The target was a universal stress protein from Alphaproteobacteria, possibly a single domain of the full protein.

Target sequence: MTEASAPTAAVNELPLLLVVIDDSDESSVALAYACARARATNGRVALLRVIEPDSFMHWASLREMAEQEAIEEANHLLARNAADVVRLSGRDPINFVRLGNRADAILELIQERQDIVVFILAAAVGDNPGPLVSSLARNLINQSRVPITVVPATMTEADIQRQFTPVDDADA

Its binding site centered on an exposed strand running through Ile148, Thr149 and Val150, flanked by helices carrying Arg37 on one side and Ala137, Arg138 and Ile141 on the other. The starting design was a 72-residue minibinder.

Starting sequence: RDDRDDRDALLNLFRQNLILEIWNDGDGVIYARLLNADVTEDLTLTLYDEDGDSLTVTFEKDQRPGEPVRAQ

Predicted starting complex, target first:
């Protein structure tokens, strides 16, 4: 059997690191961190795109068409991220598209997929010396089965890679 | 002019790269820890949600590396 046509047998046994994808700079930082952590810990990145109800009209036939178009756009957005995930993490992502409230969709996926071990997001850093500012929903923290990792949105890819580099630390 | 200005600059650099991990313990208590830094000065981090509710995490100078604290 050629390996080109066979899936790996134990893919769903790897720990999943969950990231929510949108068009923001914050989601790009969260993704880069999740990929680096997944590579370092032999895990796999799970990507979630949430489609919120405001995209759907109350007319059933128009709503169904709008939902299908939104799902197609979500799949294209996730597909555009796949090459970066392979490059940064060494593995293909697992993609999820959900319709509904963002926090509820995240919590439902975490409950549905027991191999999800962490949810990763990025937060804006507040004014110095002010508090760190985050858009993290408090109910998500209270109800999540898994830890939530909050990464400063100002981290660069180089900063992220340094978190997981095992080389000797010759500097102070 | 004292050395406090230099300390504040170092603290600001750490804030730019602080990675926080937050979890609930299943009994309604929320914990947090820093994944990538030791606490060398008292440090308070405040997270706000969209409704304006806040979560405050306070790390004390010289606590053990990676030691979790309760969030408020």
């Amino acid at each position: 059997m050629t390996e080109a046509s066979a899936p790996t047998a134990a893919v769903n046994e790897l720990p999943l690191l969950l990231v929510v994808i949108d068009d923001s700079d914050e989601s790009s930082v969260a993704l880069a961190y999740a990929c680096a952590r997944a590579r370092a810990t032999n895990g796999r990145v799970a990507l979630l795109r949430v489609i919120e109800p405001d995209s759907f009209m109350h007319w059933a036939s128009l709503r169904e068409m709008a939902e299908q178009e939104a799902i197609e756009e979500a799949n294209h957005l996730l597909a555009r991220n796949a090459a970066d995930v392979v490059r940064l993490s060494g593995r293909d992502p697992i993609n999820f598209v959900r319709l509904g409230n963002r926090a509820d969709a995240i919590l439902e996926l975490i409950q549905e997929r027991q191999d999800i071990v962490v949810f990763i997001l990025a937060a804006a850093v507040g004014d110095n010396p002010g508090p760190l500012v985050s858009s993290l929903a408090r109910n998500l923290i209270n109800q999540s089965r898994v830890p939530i990792t909050v990464v400063p949105a100002t981290m660069t890819e180089a900063d992220i890679q340094r978190q997981f580099t095992p080389v000797d630390d010759a500097d102070a | 002019r004292d050395d406090r200005d230099d300390r504040d600059a170092l603290l600001n650099l750490f804030r730019q790269n602080l990675i926080l991990e937050i979890w609930n313990d299943g009994d309604g208590v929320i914990y947090a820890r820093l994944l990538n830094a030791d606490v060398t000065e008292d440090l308070t981090l405040t997270l706000y949600d969209e409704d304006g509710d806040s979560l405050t995490v306070t790390f004390e100078k010289d606590q053990r590396p990676g030691e979790p604290v309760r969030a408020q």

The binder's first strand paired with the target's strand, with backbone hydrogen bonds from binder Leu20 to target Val150 and from binder Ile22 to target Ile148. Each trial made one mutation in the current lead, initially this starting design. All structures and binding changes described here came from computation, and none was observed experimentally.

## Trial 1: Asn17 to valine

The binder's loop residue Asn17 grazed the target's Pro152, Met155 and Asp159. The predicted outcome of valine in place of Asn17 was no real change in binding, and the current lead stayed. Valine rested more fully against the same residues, but this added nonpolar contact apparently bought little.

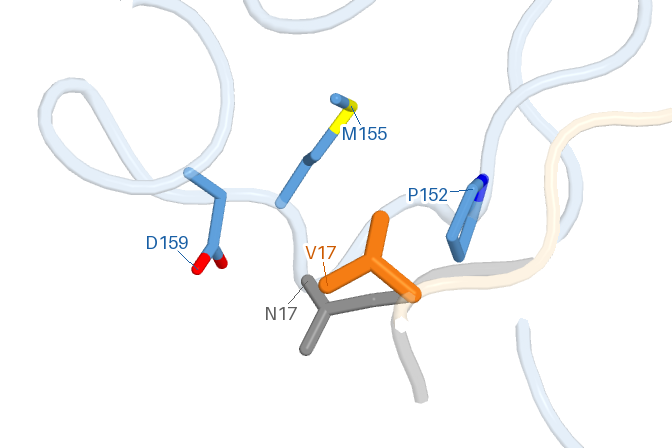
Valine (orange) in place of the binder's Asn17 (gray), with the target's Pro152, Met155 and Asp159 in blue. Dashes in these pictures mark polar contacts in a single prediction; the discussion ignores those that don't recur across predictions.

## Trial 2: Asn17 to glycine

Next came glycine in place of the same lightly engaged Asn17. With it, the target was predicted to be held more tightly, and this design became the current lead.

Glycine only brushed the target's Pro152, but the binder settled differently. Its Leu11 reached target Val125 and its Leu35 backbone bonded to target Gln163, although its Asn24 and Asn36 lost hydrogen bonds and its Arg33 approached the like-charged target Arg37. Since valine's extra contact had not helped, glycine's backbone freedom may have been what mattered.

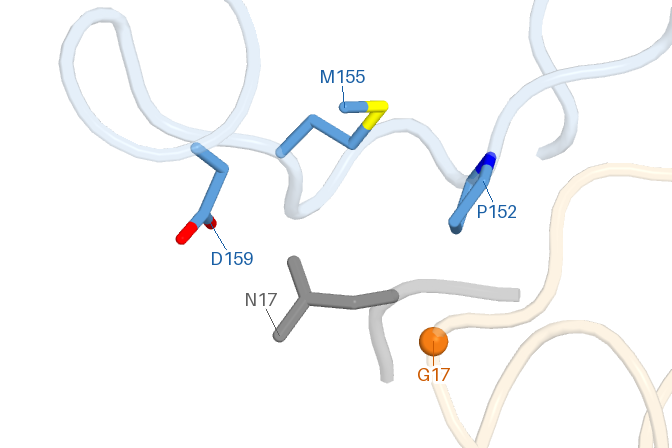
Glycine in place of the binder's Asn17, near the target's Pro152, Met155 and Asp159.

## Trial 3: Phe14 to glutamine

Phe14, in the binder's first helix, lay against the target's Ala123, Val150 and Pro152. Carrying glutamine in place of Phe14, the binder formed a weaker modelled interaction than the current lead, and the mutation was dropped. The binder moved, and glutamine met target Val125 and Thr154 instead. A polar amide was probably a poor substitute for an aromatic ring on this hydrophobic patch.

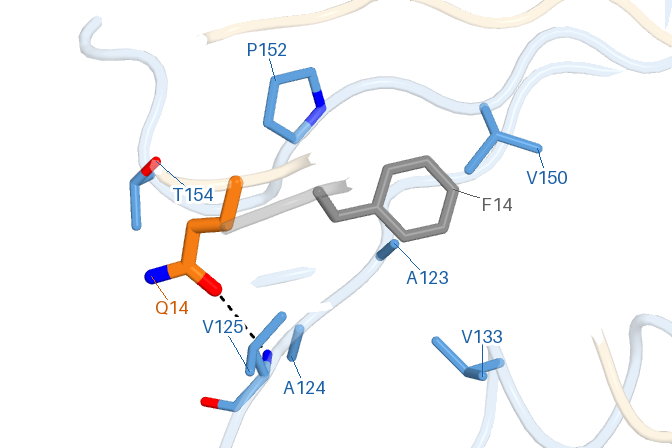
Glutamine in place of the binder's Phe14, with target residues including Ala123, Val125, Val150, Pro152 and Thr154.

## Trial 4: Tyr48 to phenylalanine

Tyr48, in the binder's third strand, leaned on target Arg138 and made backbone hydrogen bonds with target Ala137 and Asn142. Phenylalanine in place of Tyr48 gave a looser predicted binder and was set aside. The new residue only skimmed Arg138, and the hydrogen bonds disappeared. Those bonds had used the backbone, so the missing hydroxyl presumably acted indirectly, perhaps by positioning the strand.

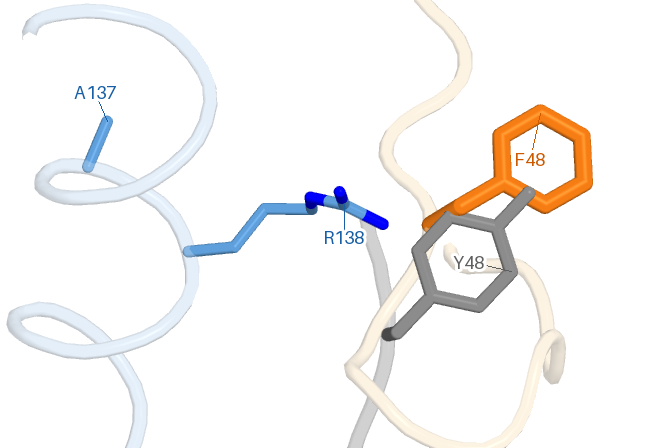
Phenylalanine in place of the binder's Tyr48, beside the target's Ala137 and Arg138.

## Trial 5: Asp3 to glycine

Asp3, early in the binder's first helix, formed a salt bridge with target Arg138. Predicted binding after placing glycine there was reduced, so aspartate stayed. Glycine had no lasting contact with the target, and the binder moved, pulling its Phe14 off target Ala123 and Val150. Losing negative charge near the arginine was a plausible cause, and glycine also tends to loosen helices.

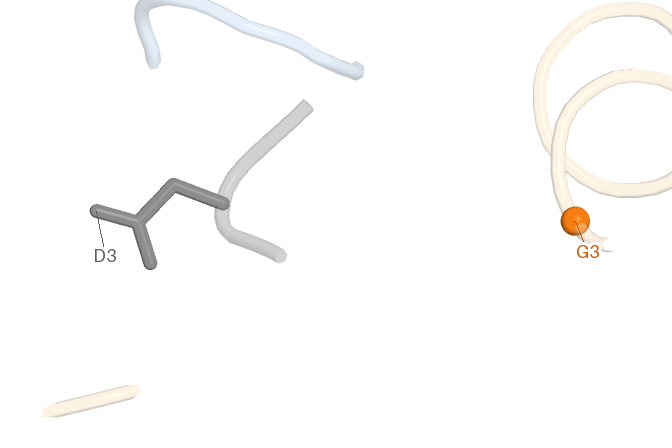
Glycine in place of the binder's Asp3, with the old binder laid onto the new pose and no target residue near enough to draw.

## Trial 6: Ile30 to leucine

Ile30, in the binder's second strand, sat against target Ile141. The computed outcome of leucine in place of Ile30 was a loss of binding, and it was not kept. Leucine touched target Ile141 and Asn142, but the binder shifted, separating its Ile22 from Ile141 and its Phe14 from target Val150. The two isomers branch differently, and leucine's shape may have disturbed the neighboring packing.

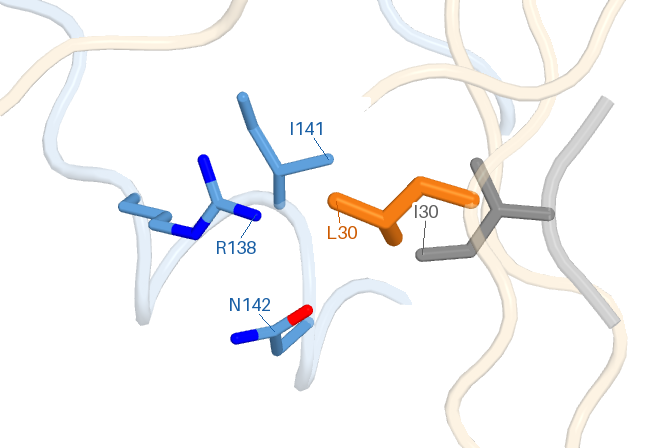
Leucine in place of the binder's Ile30, with the target's Arg138, Ile141 and Asn142.

## Trial 7: Glu21 to tryptophan

Glu21, on the binder's pairing strand, formed a salt bridge with target Arg37, hydrogen-bonded to target Thr149 and touched target Pro147. With tryptophan in place of Glu21, the target was predicted to be held far more weakly, and the mutation was rejected. Only the Pro147 contact survived at this position, and the binder was displaced. A bulky, uncharged ring could not stand in for the carboxylate, which likely anchored the strand.

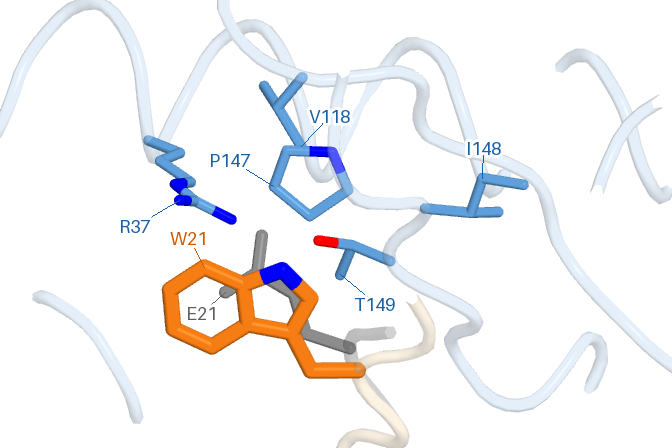
Tryptophan in place of the binder's Glu21, with target residues including Arg37, Pro147 and Thr149.

## Trial 8: Leu11 to phenylalanine

Leu11, in the binder's first helix, nestled against Val125 and Pro129 in a target loop. Carrying phenylalanine in place of Leu11, the binder had a weaker predicted interaction, so the current lead stood. The ring left both partners and merely grazed target Gly126. Its larger, flatter shape seemingly did not fit the loop.

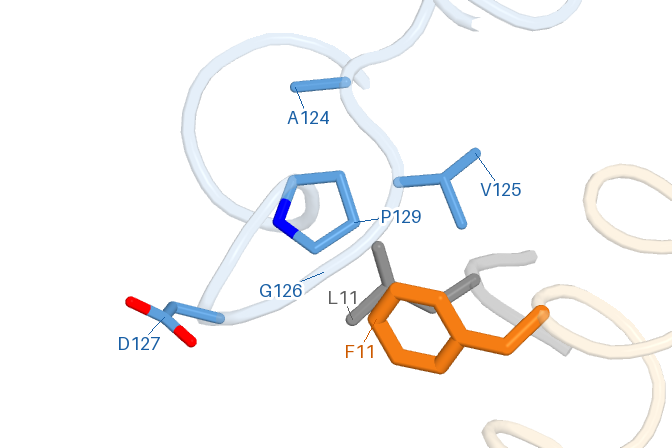
Phenylalanine in place of the binder's Leu11, beside the target loop containing Val125, Gly126 and Pro129.

## Trial 9: Glu50 to glutamine

The binder's loop residue Glu50 rested against target Asn142. Glutamine in place of Glu50 produced a looser binder in the model and was discarded. Glutamine made no consistent target contact, and the binder changed position. With size nearly unchanged, the lost charge may have mattered, although no salt bridge was there to account for it.

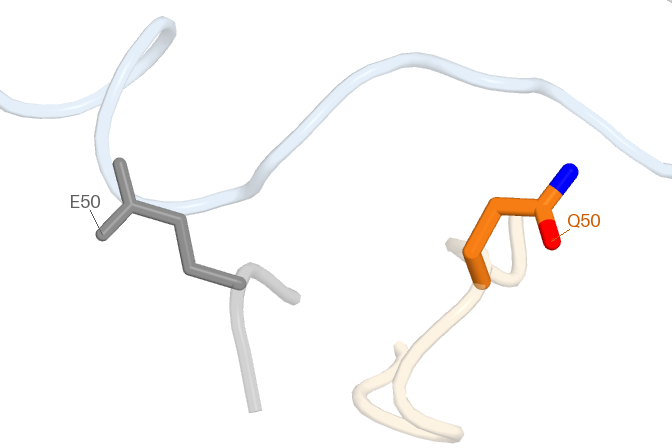
Glutamine in place of the binder's Glu50, with the old binder laid onto the new pose and no target residue near enough to draw.

## Trial 10: Leu35 to lysine

The binder's loop residue Leu35 hydrogen-bonded through its backbone to target Gln163. With lysine in place of Leu35, computed binding was reduced, and leucine was retained. The hydrogen bond vanished and lysine lay near target Arg37. Repulsion between these positive charges may have driven the accompanying shift, which took the binder's Phe14 off target Ala123 and Val150.

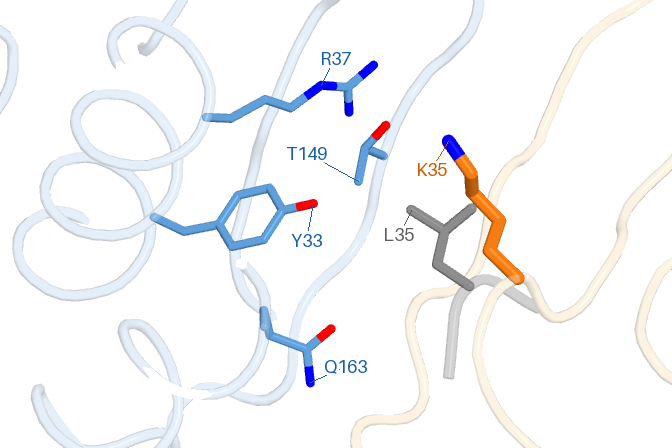
Lysine in place of the binder's Leu35, with the target's Tyr33, Arg37, Thr149 and Gln163.

## Trial 11: Asp3 to asparagine

This trial returned to the binder's salt bridge with target Arg138, putting asparagine in place of Asp3. The predicted outcome was a loss of binding, and the current lead was unchanged. Asparagine held no stable contact with the target. Because it kept aspartate's size but was neutral, like glycine, charge became the likelier explanation for both results.

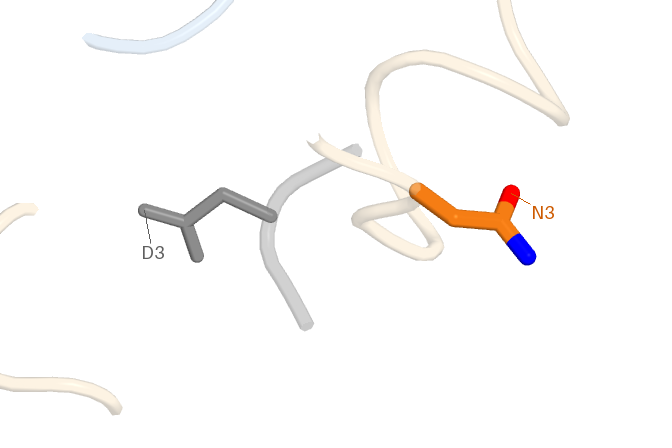
Asparagine in place of the binder's Asp3, with the old binder laid onto the new pose and no target residue near enough to draw.

## Trial 12: Leu11 to isoleucine

The binder's Leu11, seated against target Val125 and Pro129, was varied again. With isoleucine in its place, the target was expected to be held more weakly, so leucine remained. Isoleucine only brushed target Val125, Gly126 and Asp127. Together with the phenylalanine result, this suggested that the loop needed leucine's particular shape as well as a hydrophobic surface.

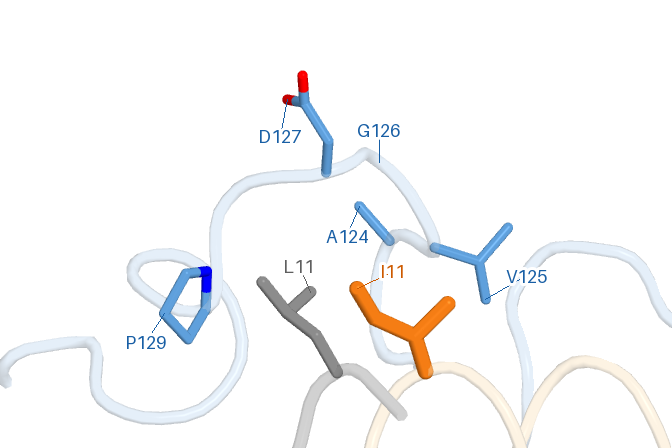
Isoleucine in place of the binder's Leu11, beside the target's Val125, Gly126, Asp127 and Pro129.

## Trial 13: Arg15 to tryptophan

Arg15, in the binder's first helix, hydrogen-bonded to the backbone of target Val125 and Gly126. Carrying tryptophan in place of Arg15, the binder formed a weaker modelled interaction, and the mutation went no further. Tryptophan lay against Val125 without those bonds, and in the altered pose the binder's Leu11 lost Val125. Arginine's long reach and hydrogen-bond donors probably suited this exposed backbone better.

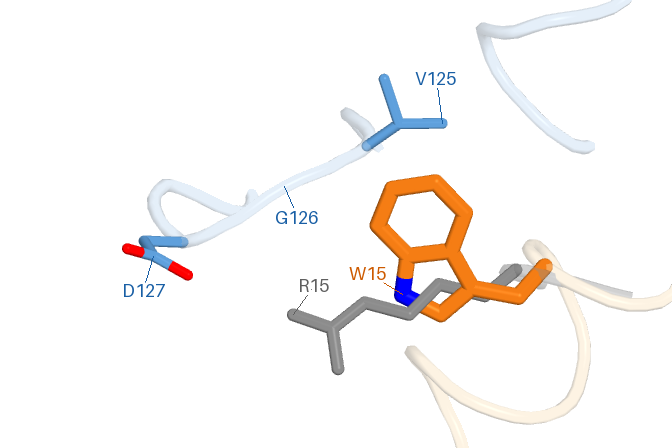
Tryptophan in place of the binder's Arg15, with the target's Val125, Gly126 and Asp127.

## Trial 14: Ile22 to valine

The binder's Ile22 paired with target Ile148 through the backbone, while its side chain met target Leu136 and Ile141. Valine in place of Ile22 gave a tighter predicted binder, which became the current lead and retained Gly17.

Valine preserved all these contacts. Elsewhere, the binder's Tyr48 gained packing against target Ala137, and its Glu50 gained a backbone hydrogen bond to target Asn142. A slightly smaller side chain with the same strand-friendly branching may have let the binder sit closer to this helix.

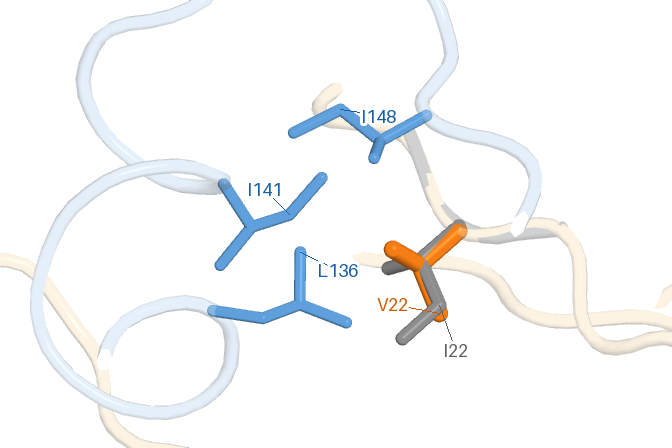
Valine in place of the binder's Ile22, with the target's Leu136, Ile141 and Ile148.

## Trial 15: Leu10 to phenylalanine

Leu10, in the binder's first helix, made only glancing contact with target Val133. Predicted binding with phenylalanine in place of Leu10 was sharply reduced, and the mutation was rejected. The ring found no lasting partner on the target, and the binder moved, its Asp3, Leu11 and Phe14 parting from target Arg138, Pro129 and Ala123, respectively. The extra bulk may have unseated the whole helix.

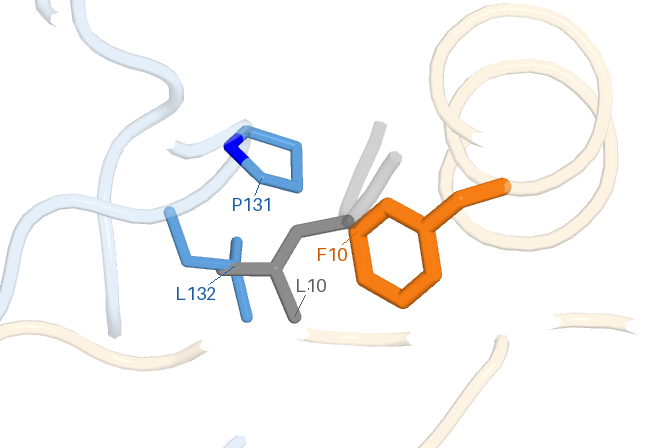
Phenylalanine in place of the binder's Leu10, with the old binder laid onto the new pose and the target's Pro131 and Leu132 drawn.

## Trial 16: Asp3 to glutamate

The binder's Asp3 still formed its salt bridge with target Arg138. The computed outcome of glutamate in place of Asp3 was no real change in binding, so the current lead stayed. Glutamate had no persistent target contact, yet it avoided the predicted losses of glycine and asparagine. Negative charge in this region therefore seemed more important than a fixed salt bridge.

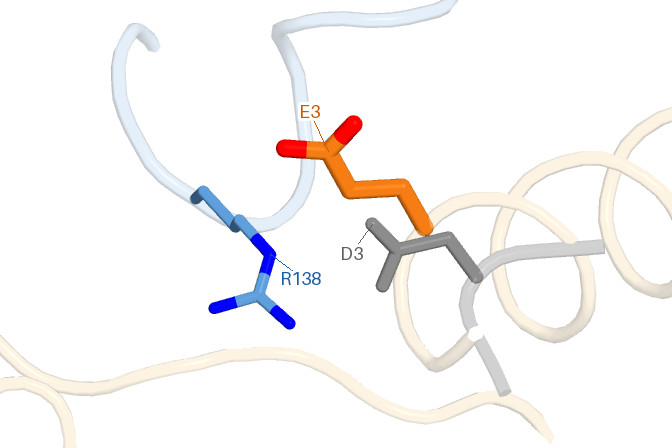
Glutamate in place of the binder's Asp3, with the target's Arg138.

## Trial 17: Asp6 to alanine

Asp6, also in the binder's first helix, lightly touched target Arg138. With alanine in place of Asp6, the target was predicted to be held far more weakly, and aspartate was kept. Alanine lost touch with the target, the binder shifted, and its Asp3 salt bridge broke. So slight a contact hardly explained the size of the effect, though longer-range attraction to Arg138 may have contributed.

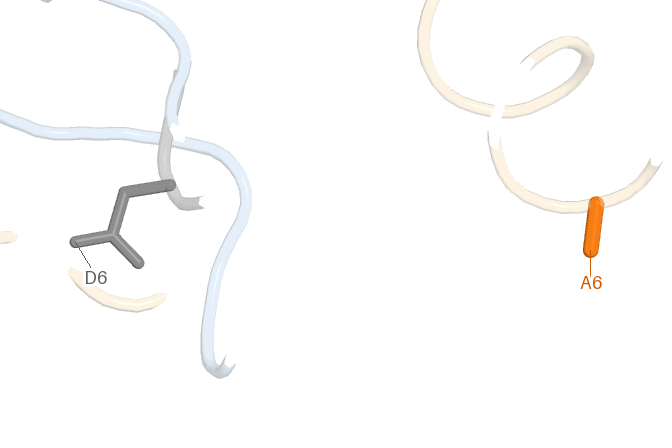
Alanine in place of the binder's Asp6, with the old binder laid onto the new pose and no target residue near enough to draw.

## Trial 18: Asp49 to phenylalanine

Asp49, in the binder's third strand, just reached target Asn142. Carrying phenylalanine in place of Asp49, the binder formed a weaker predicted interaction, and the mutation was not adopted. The ring spread across target Leu136, Ala137, Arg138 and Ile141, but the binder moved, and its Asp3, Leu11 and Phe14 each gave up contact. The local gain apparently cost more along the first helix.

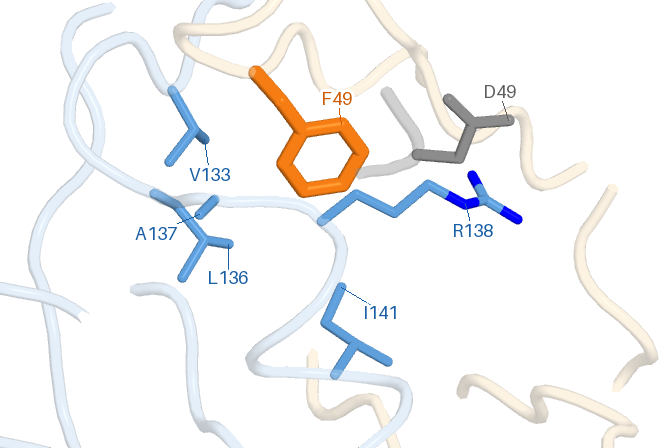
Phenylalanine in place of the binder's Asp49, with the old binder laid onto the new pose and target residues including Leu136, Ala137, Arg138 and Ile141.

## The final design

The best design came from trial 14, with glycine in place of Asn17 and valine in place of Ile22. It was predicted to bind better than the starting design, and its interface was modelled with confidence.

Final sequence: RDDRDDRDALLNLFRQGLILEVWNDGDGVIYARLLNADVTEDLTLTLYDEDGDSLTVTFEKDQRPGEPVRAQ

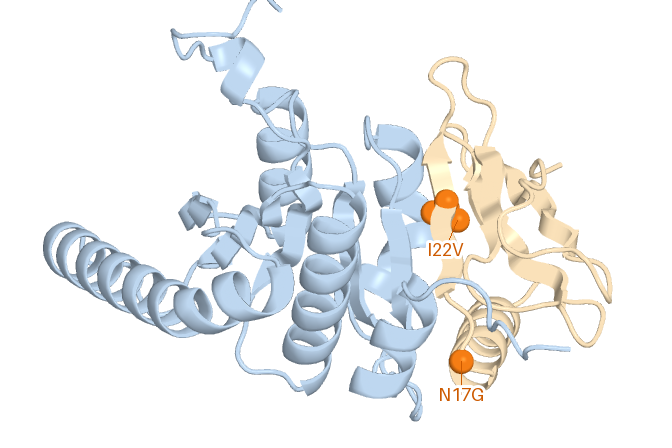
The final complex, with the target pale blue, the binder pale orange and the positions changed from the start, Gly17 and Val22, as orange spheres.

The predictions favored a binder strand paired with the target's Ile148 and Val150, carrying glutamate at position 21 for target Arg37 and Thr149. Beside it, they preferred compact valine at binder position 22 and isoleucine at 30 against target Ile141, with flexible glycine at 17 in the preceding loop.

On the binder's first helix, they favored Phe14 for the target's hydrophobic Ala123, Val150 and Pro152, and Leu11 and Arg15 for the loop around target Val125. Near target Arg138 and Asn142, they preferred acidic side chains at binder positions 3, 6 and 50, along with Tyr48.

The changes to avoid, by these predictions, were neutralizing those acids, adding positive charge near target Arg37, and placing large aromatic rings at binder positions 10, 11, 15, 21 or 49. Both predicted gains came from smaller side chains, which suggested that this target rewarded a well-seated binder more than added bulk.